# Reading the interface between a minibinder and a NarL/FixJ response regulator

An asparagine sits in the middle of this site, offering its amide from a helix that also carries a leucine, an alanine and, farther along, an arginine. This mixed surface belongs to the target, a DNA-binding NarL/FixJ family response regulator from Microbulbifer. The structures and binding effects described here come from computation, not experiment.

Target sequence: MKIRVLIADSHPAFLRGVESAVQQEPDLTLASKTEEGTQAIREIRRLRPDICLVELELPKVNGLNIIASIAREGIASRTIILTGSAKNSTIQQAITAGAAGLLSKRDPLEKVCKAIRNAYNGLQILSENVQAELEKYQAKKSQNSVVTDIPLLSHLLTDREMQVLRCIARGISIAETARELHMSATTVKHHRQVIFSKLGVANAPAAVYTAMRENLLH

Starting binder: SLKAMEDQAFLDKADAVFDSAHDKFWEALDNSDDEKLLDELADELNKVFSMLITVMMNVAAGTLTDDDKKEFKDREQEFLDVYKKLQ

Modelled complex:
């Protein structure tokens, strides 16, 4: 059986590109394509696709609200959010809404097809590392919450990691960070590597950018 | 704590408000041809859900404010005002 895919994106050239990529895959089929959120909801209700690829900033009903509609209706579709702009992307909002994945529209189309397969098999963006940190956080909170809490990226970083992240954002050196925080330079390098891993980034500029976008920094 | 219990109660009510707004939007989508008002209703539904996400995050962080609660109620009222125009 083929994975049934719906795409909702307001950009016709991108929509055609994803349609072509999906149609070339023997295990995928395009069930529907739409350009705005009200039509997307009507088609999801009618077709009950396995996977929805939905632009975050979709006209009319936006991508986050489409996820909410799917969940409210008890529809088994899993949604991958597509975003063209880092300013419009919020990992925590997408996770909070129940997204199965989050991708850049700048990603290669092969990555989109791979994400469809991963989401169909129950994999989530950042979910494995974020879920592990969430489970650790939830175990510490056992007395404070009965209902599912929304994971926040600020709870992924320890107090010491947050202190190091603030030093990265100020642009001060590893040696200066070590002196300011009363750590060895080796310890600072270790914290930096852990921060980059937890944020899913490769370098300090990307870490600061991601942290600002996710409201970890002021 | 008392604040944490009150904030969770607000979140539970806010979630129910969104469920109701979602049902009203689906009903309007099925029963009206007024595309301008339906677009406006969709905009208001988007704002209600966006504020629900904010409430959920702030309850989890222990940072929910009275201003947050008021903003959610205002989003609900704006949604209902547009919905009434479709009746």
């Amino acid at each position: 059986m083929k994975i049934r895919v719906l795409i909702a994106d307001s950009h016709p050239a991108f929509l055609r590109g994803v349609e072509s990529a999906v149609q070339q895959e023997p295990d995928l089929t395009l069930a529907s394509k739409t350009e705005e959120g009200t039509q997307a909801i009507r088609e999801i209700r009618r077709l009950r696709p396995d996977i929805c690829l939905v632009e975050l900033e979709l006209p009319k009903v936006n991508g986050l609200n489409i996820i909410a509609s799917i969940a409210r209706e008890g529809i088994a579709s899993r949604t991958i959010i597509l975003t063209g702009s880092a300013k419009n992307s919020t990992i925590q909002q997408a996770i909070t809404a129940g997204a199965a994945g989050l991708l850049s529209k700048r990603d290669p189309l092969e990555k989109v097809c791979k994400a469809i397969r991963n989401a169909y098999n129950g994999l989530q963006i950042l979910s494995e590392n974020v879920q592990a940190e969430l489970e650790k956080y939830q175990a510490k909170k056992s007395q404070n919450s009965v209902v599912t809490d929304i994971p926040l990226l600020s709870h992924l970083l320890t107090d010491r990691e947050m202190q190091v992240l603030r030093c990265i954002a100020r642009g001060i050196s590893i040696a200066e960070t070590a002196r300011e925080l009363h750590m060895s330079a080796t310890t600072v390098k270790h914290h930096r590597q852990v921060i980059f891993s937890k944020l899913g980034v490769a370098n300090a500029p990307a870490a600061v950018y991601t942290a600002m976008r996710e409201n970890l920094l002021h | 704590s008392l604040k944490a219990m009150e904030d969770q109660a607000f979140l539970d009510k806010a979630d129910a408000v969104f469920d109701s707004a979602h049902d009203k939007f689906w009903e309007a989508l099925d029963n009206s041809d007024d595309e301008k008002l339906l677009d406006e209703l969709a905009d208001e539904l988007n704002k209600v859900f966006s504020m629900l996400i904010t409430v959920m995050m702030n309850v989890a962080a222990g940072t929910l404010t009275d201003d947050d609660k008021k903003e959610f109620k205002d989003r609900e009222q704006e949604f209902l005002d547009v919905y009434k125009k479709l009746q």

The 87-residue minibinder meets the target with two helices. Helix 1 runs past target A68, R72 and E73 toward T38 and R45, while helix 2 reaches from target K60, across that asparagine, N65, to Q92 and T96. Every substitution is in the binder and is judged against the working design, the best one so far.

## 1. M57H

Binder M57, on helix 2, rests against target Q92. Histidine here is predicted to be severely damaging, and the binder can no longer be placed reliably. A rigid, polar ring may be a poor stand-in for a flexible, greasy chain.

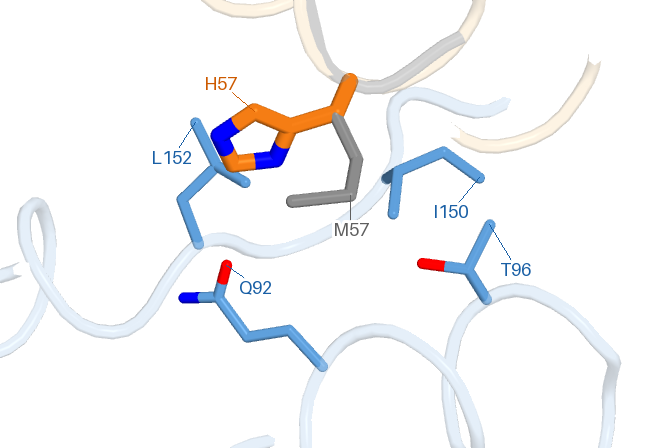
M57H laid onto the earlier pose, with the old side chain gray, the new one orange, and target Q92, T96, I150 and L152 blue. The close-ups each come from a single predicted structure, whose polar contacts are dashed; the text follows the consensus of the predictions, so the two can differ.

## 2. Q8I

Early in helix 1, binder Q8 has no steady partner. Isoleucine is predicted to be tolerated. The pose shifts, bringing I8 against target A169 and R170 and binder M56 against target Y209, while binder D19 loses its packing with target R72. Gains and losses may cancel, and Q8 stays.

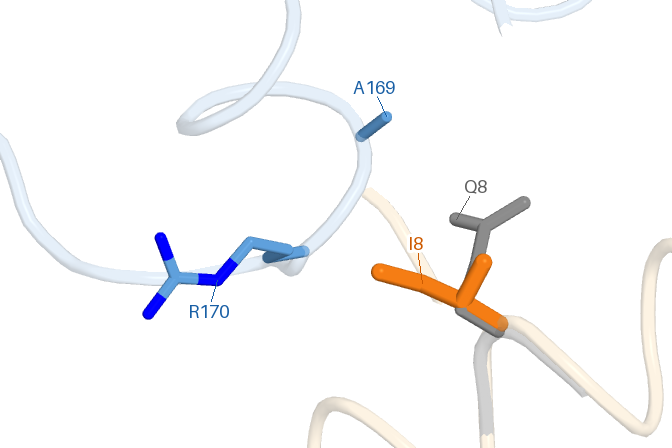
Q8I beside target A169 and R170, with the old binder laid onto the new pose.

## 3. D19L

Binder D19, on helix 1, lies against target R72 and forms a salt bridge with it. The substitution is predicted to be very damaging, leaving no dependable pose. Leucine has a similar branched shape, so the missing charge is the likely cause.

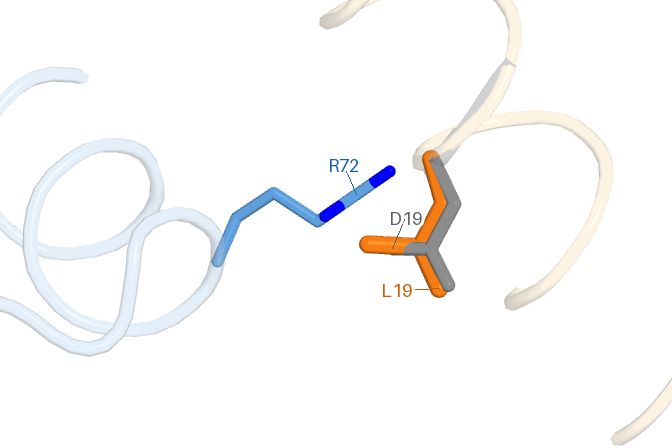
D19L on the earlier pose, next to target R72.

## 4. H22D

One turn along, binder H22 hydrogen-bonds to target S69 and touches target E73. Aspartate is predicted to be strongly damaging, and no convincing complex forms. Its carboxylate would probably be repelled by E73.

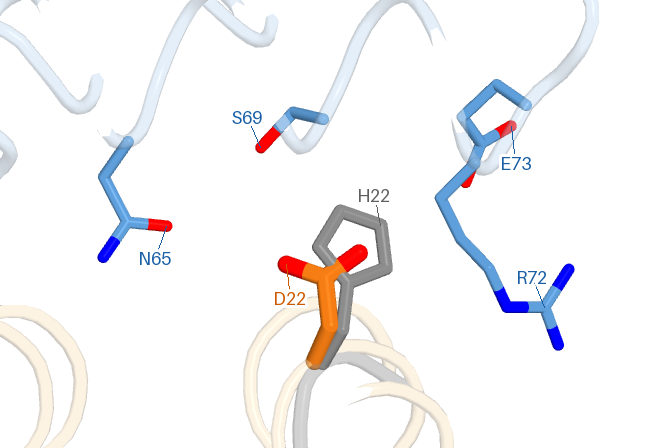
H22D on the earlier pose, among target N65, S69, R72 and E73.

## 5. N46L

From helix 2, binder N46 hydrogen-bonds to the target backbone at K60 and N62, and also to target N65. Leucine is predicted to be severely damaging, with the binder's position left uncertain. It presumably covers those polar groups without satisfying them.

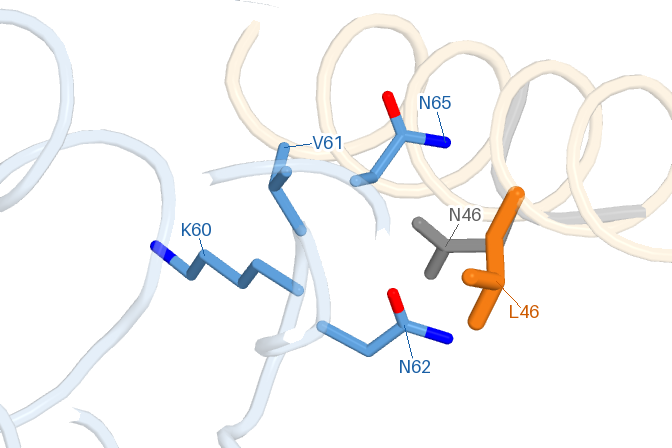
N46L on the earlier pose, with target K60, V61, N62 and N65.

## 6. H22N/W26F

Binder H22 contacts target S69 and E73, while binder W26 lies across target I41, R45 and E73 and hydrogen-bonds to the glutamate. Together the substitutions are predicted to be heavily damaging. No reliable pose remains. Both side chains shrink and phenylalanine lacks the indole NH, so either could be responsible.

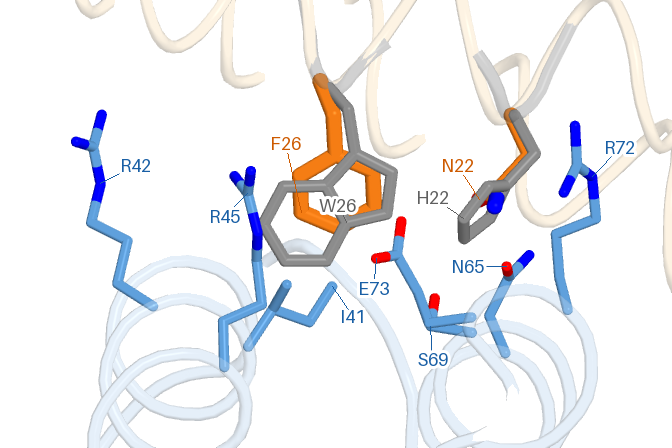
H22N/W26F on the earlier pose, near target I41, R45, S69 and E73.

## 7. D23E/F25G

On helix 1, binder D23 has no persistent contact, and binder F25 leans on target V61. This pair is predicted to be damaging, and the docking becomes uncertain. Glycine is the likelier culprit, since it removes the ring and loosens helices, but its effect is not isolated.

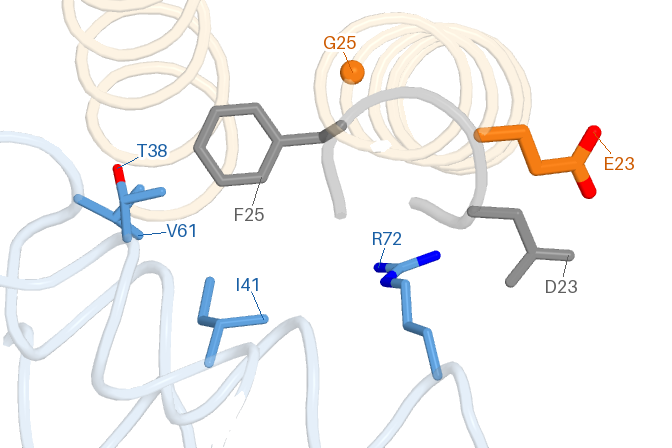
D23E/F25G with target T38, I41, V61 and R72.

## 8. F25Y

This round adds a hydroxyl to binder F25, the ring against target V61. It is predicted to be advantageous. Y25 keeps that contact and hydrogen-bonds to target T38, while the pose shifts and binder L45 loses its backbone hydrogen bond to target N65. The benefit plausibly comes from gaining a polar anchor without giving up the ring. F25Y enters the working design.

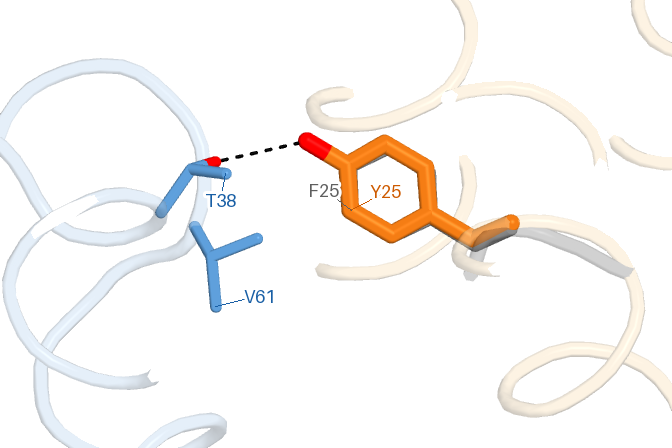
F25Y beside target T38 and V61, with the old binder laid onto the new pose.

## 9. N46L

With Y25 in place, binder N46 still bonds to target K60, N62 and N65, and also touches target V61. Leucine is again predicted to be severely damaging, without a trustworthy pose. The same result in both backgrounds suggests that the amide's hydrogen bonds matter.

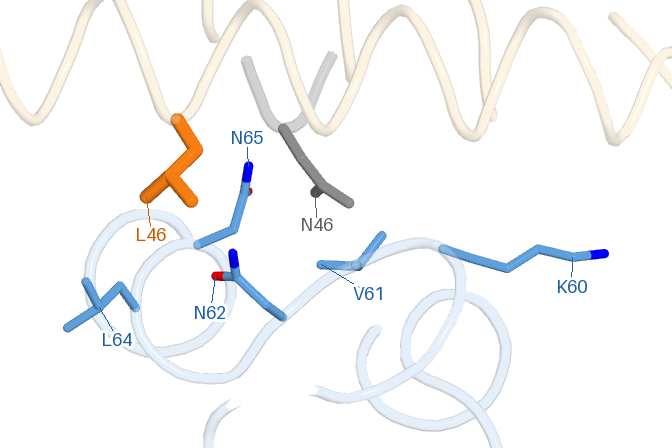
N46L among target K60, V61, N62, L64 and N65.

## 10. Y25S/M56F

Binder Y25 spans target T38 and V61, and binder M56, on helix 2, touches target T96 and H190. The combination is predicted to be very damaging and yields no well-defined complex. Serine is probably too short to do tyrosine's job, though a stiff ring at 56 could also fit poorly.

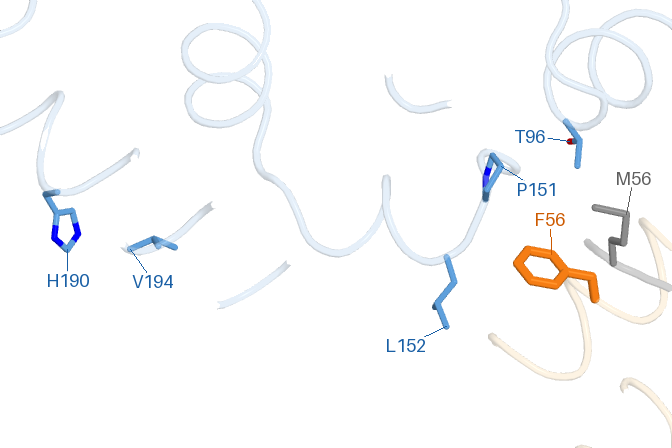
M56F with target T96, P151, L152, H190 and V194.

## 11. F49N

Midway along helix 2, binder F49 sits against target L64, N65, A68 and A97. Asparagine is predicted to be strongly advantageous. N49 hydrogen-bonds to the backbone of target L64, and helix 1 rearranges its contacts. Binder D15 takes over a salt bridge to target R72 from binder D23, binder H22 leaves R72 and bonds to target E73, and binder F18 comes off target N65.

Despite its largely apolar lining, this spot may be too tight for a phenyl ring and better suited to a small amide. F49N is carried forward.

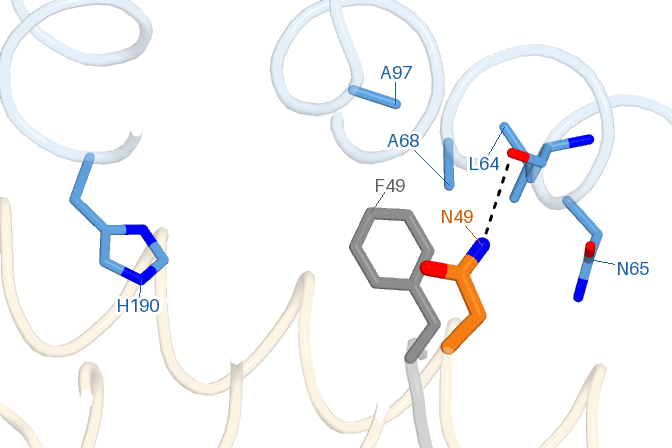
F49N with target L64, N65, A68, A97 and H190.

## 12. D15L/D19R

Binder D15 and D19 now both pair with target R72. Replacing them is predicted to be severely damaging, and no credible pose emerges. Removing the acids and setting arginine against arginine probably turns attraction into repulsion, consistent with round 3.

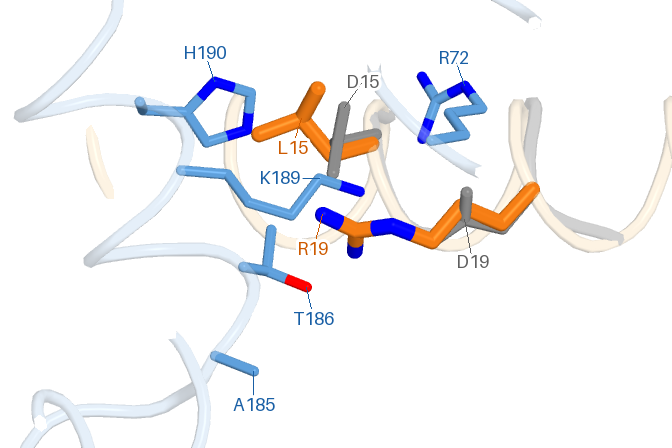
D15L/D19R on the earlier pose, with target R72, A185, T186, K189 and H190.

## 13. D15G

Here binder D15, salt-bridged to target R72, changes alone. Glycine is predicted to be tolerated. It makes no lasting contact and binder L29 slips off target T38, but binder D23 resumes its bridge to R72, which may compensate. That points to D19R as the likelier problem in round 12. The working design keeps D15.

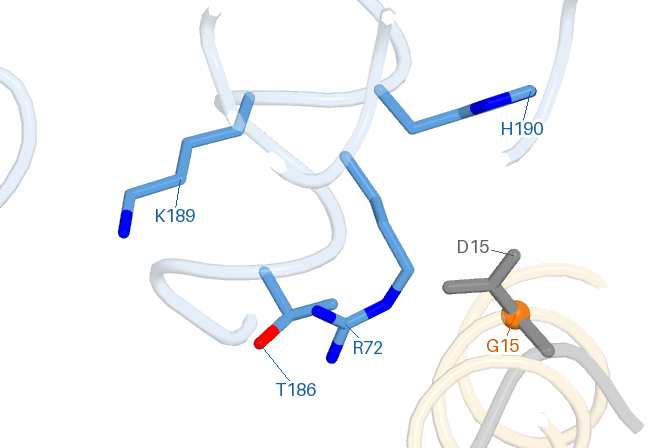
D15G near target R72, T186, K189 and H190.

## 14. L29V/L45F

Binder L29, on helix 1, touches target T38, and binder L45, on helix 2, touches target N65. The pair is predicted to be advantageous. V29 only grazes target T38 and R42, whereas F45 covers target V61 as well as N65. Binder N49 trades its bond to target L64 for packing against N65, binder H22 loses its bond to target S69, and binder N46 leaves V61.

The broader ring at 45 may outweigh these losses, but neither substitution is tested alone. Both join the working design.

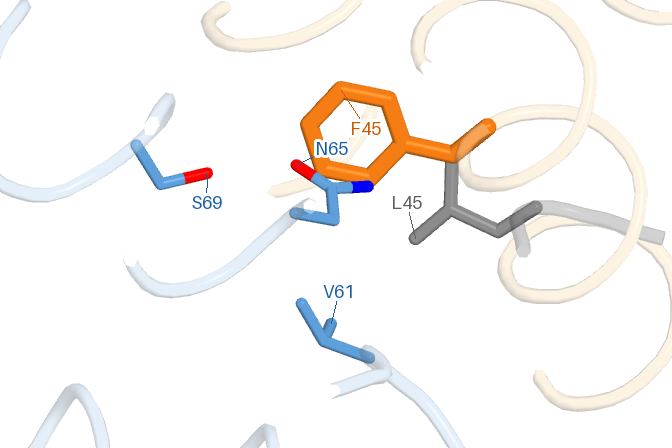
L45F with target V61, N65 and S69.

## 15. Y25Q/V59H

Binder Y25 engages target T38 and V61, while binder V59, late in helix 2, touches target H155 and makes a backbone hydrogen bond with it. Changing both is predicted to be heavily damaging. Q25 scarcely reaches V61 and H59 has no steady partner, although binder N49 and S50 gain hydrogen bonds to target N65 and Q93, respectively. Either lost anchor could account for the decline.

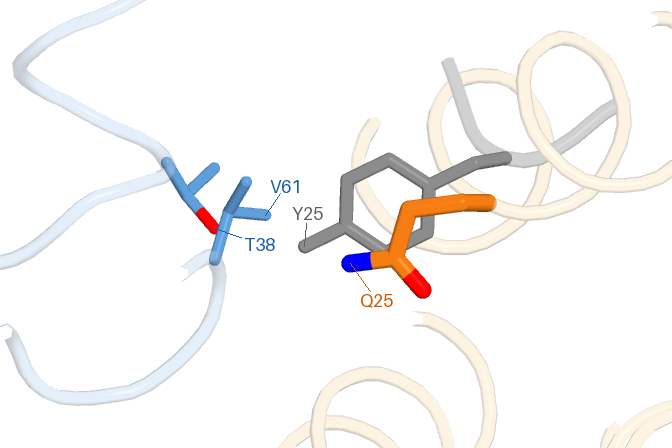
Y25Q beside target T38 and V61.

## 16. L11I

Binder L11, on helix 1, also rests on target H155. Isoleucine is predicted to be tolerated. It loses the contact, which suggests that this bit of packing contributes little. L11 is retained.

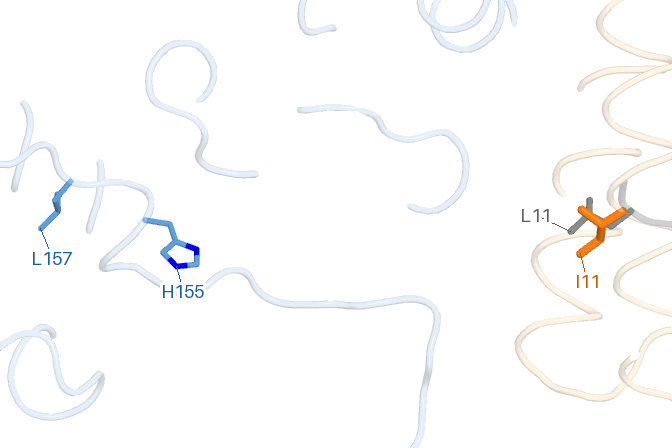
L11I near target H155 and L157.

## What the target wants from a binder

The best design overall is F25Y/L29V/L45F/F49N, predicted to be far better than the start and to have a well-defined interface.

Final binder: SLKAMEDQAFLDKADAVFDSAHDKYWEAVDNSDDEKLLDELADEFNKVNSMLITVMMNVAAGTLTDDDKKEFKDREQEFLDVYKKLQ

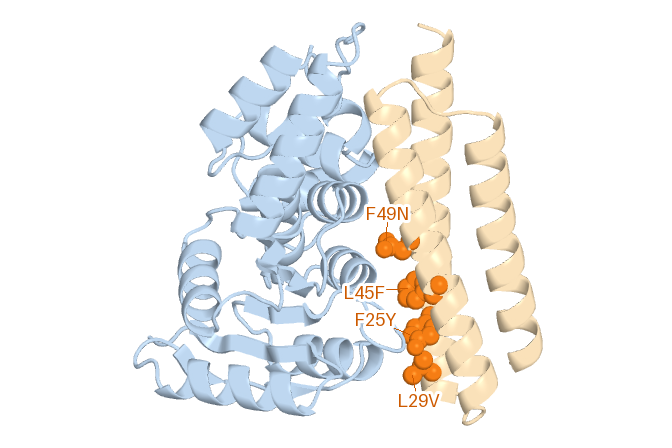
The final complex, with the target pale blue, the binder pale orange and the side chains that differ from the start as orange spheres.

On binder helix 1, the predictions favor an acid at 19 facing target R72, histidine at 22 beside target S69 and E73, and tyrosine at 25 spanning target T38 and V61. Tryptophan at 26 packs broadly, though it is only ever changed alongside H22. Positions 8, 11 and 15 look more forgiving.

On helix 2, they favor asparagine at 46 to bond with the target's K60–N62 loop, asparagine over phenylalanine at 49 beside target N65, and methionine at 57 against target Q92, Q93 and T96. Phenylalanine at 45 is favored in combination with valine at 29.

They argue against replacing binder D19 or N46 with leucine, putting an acid at 22, or putting histidine at 57. Removing the ring at 25 also looks unwise, although that evidence comes only from paired substitutions.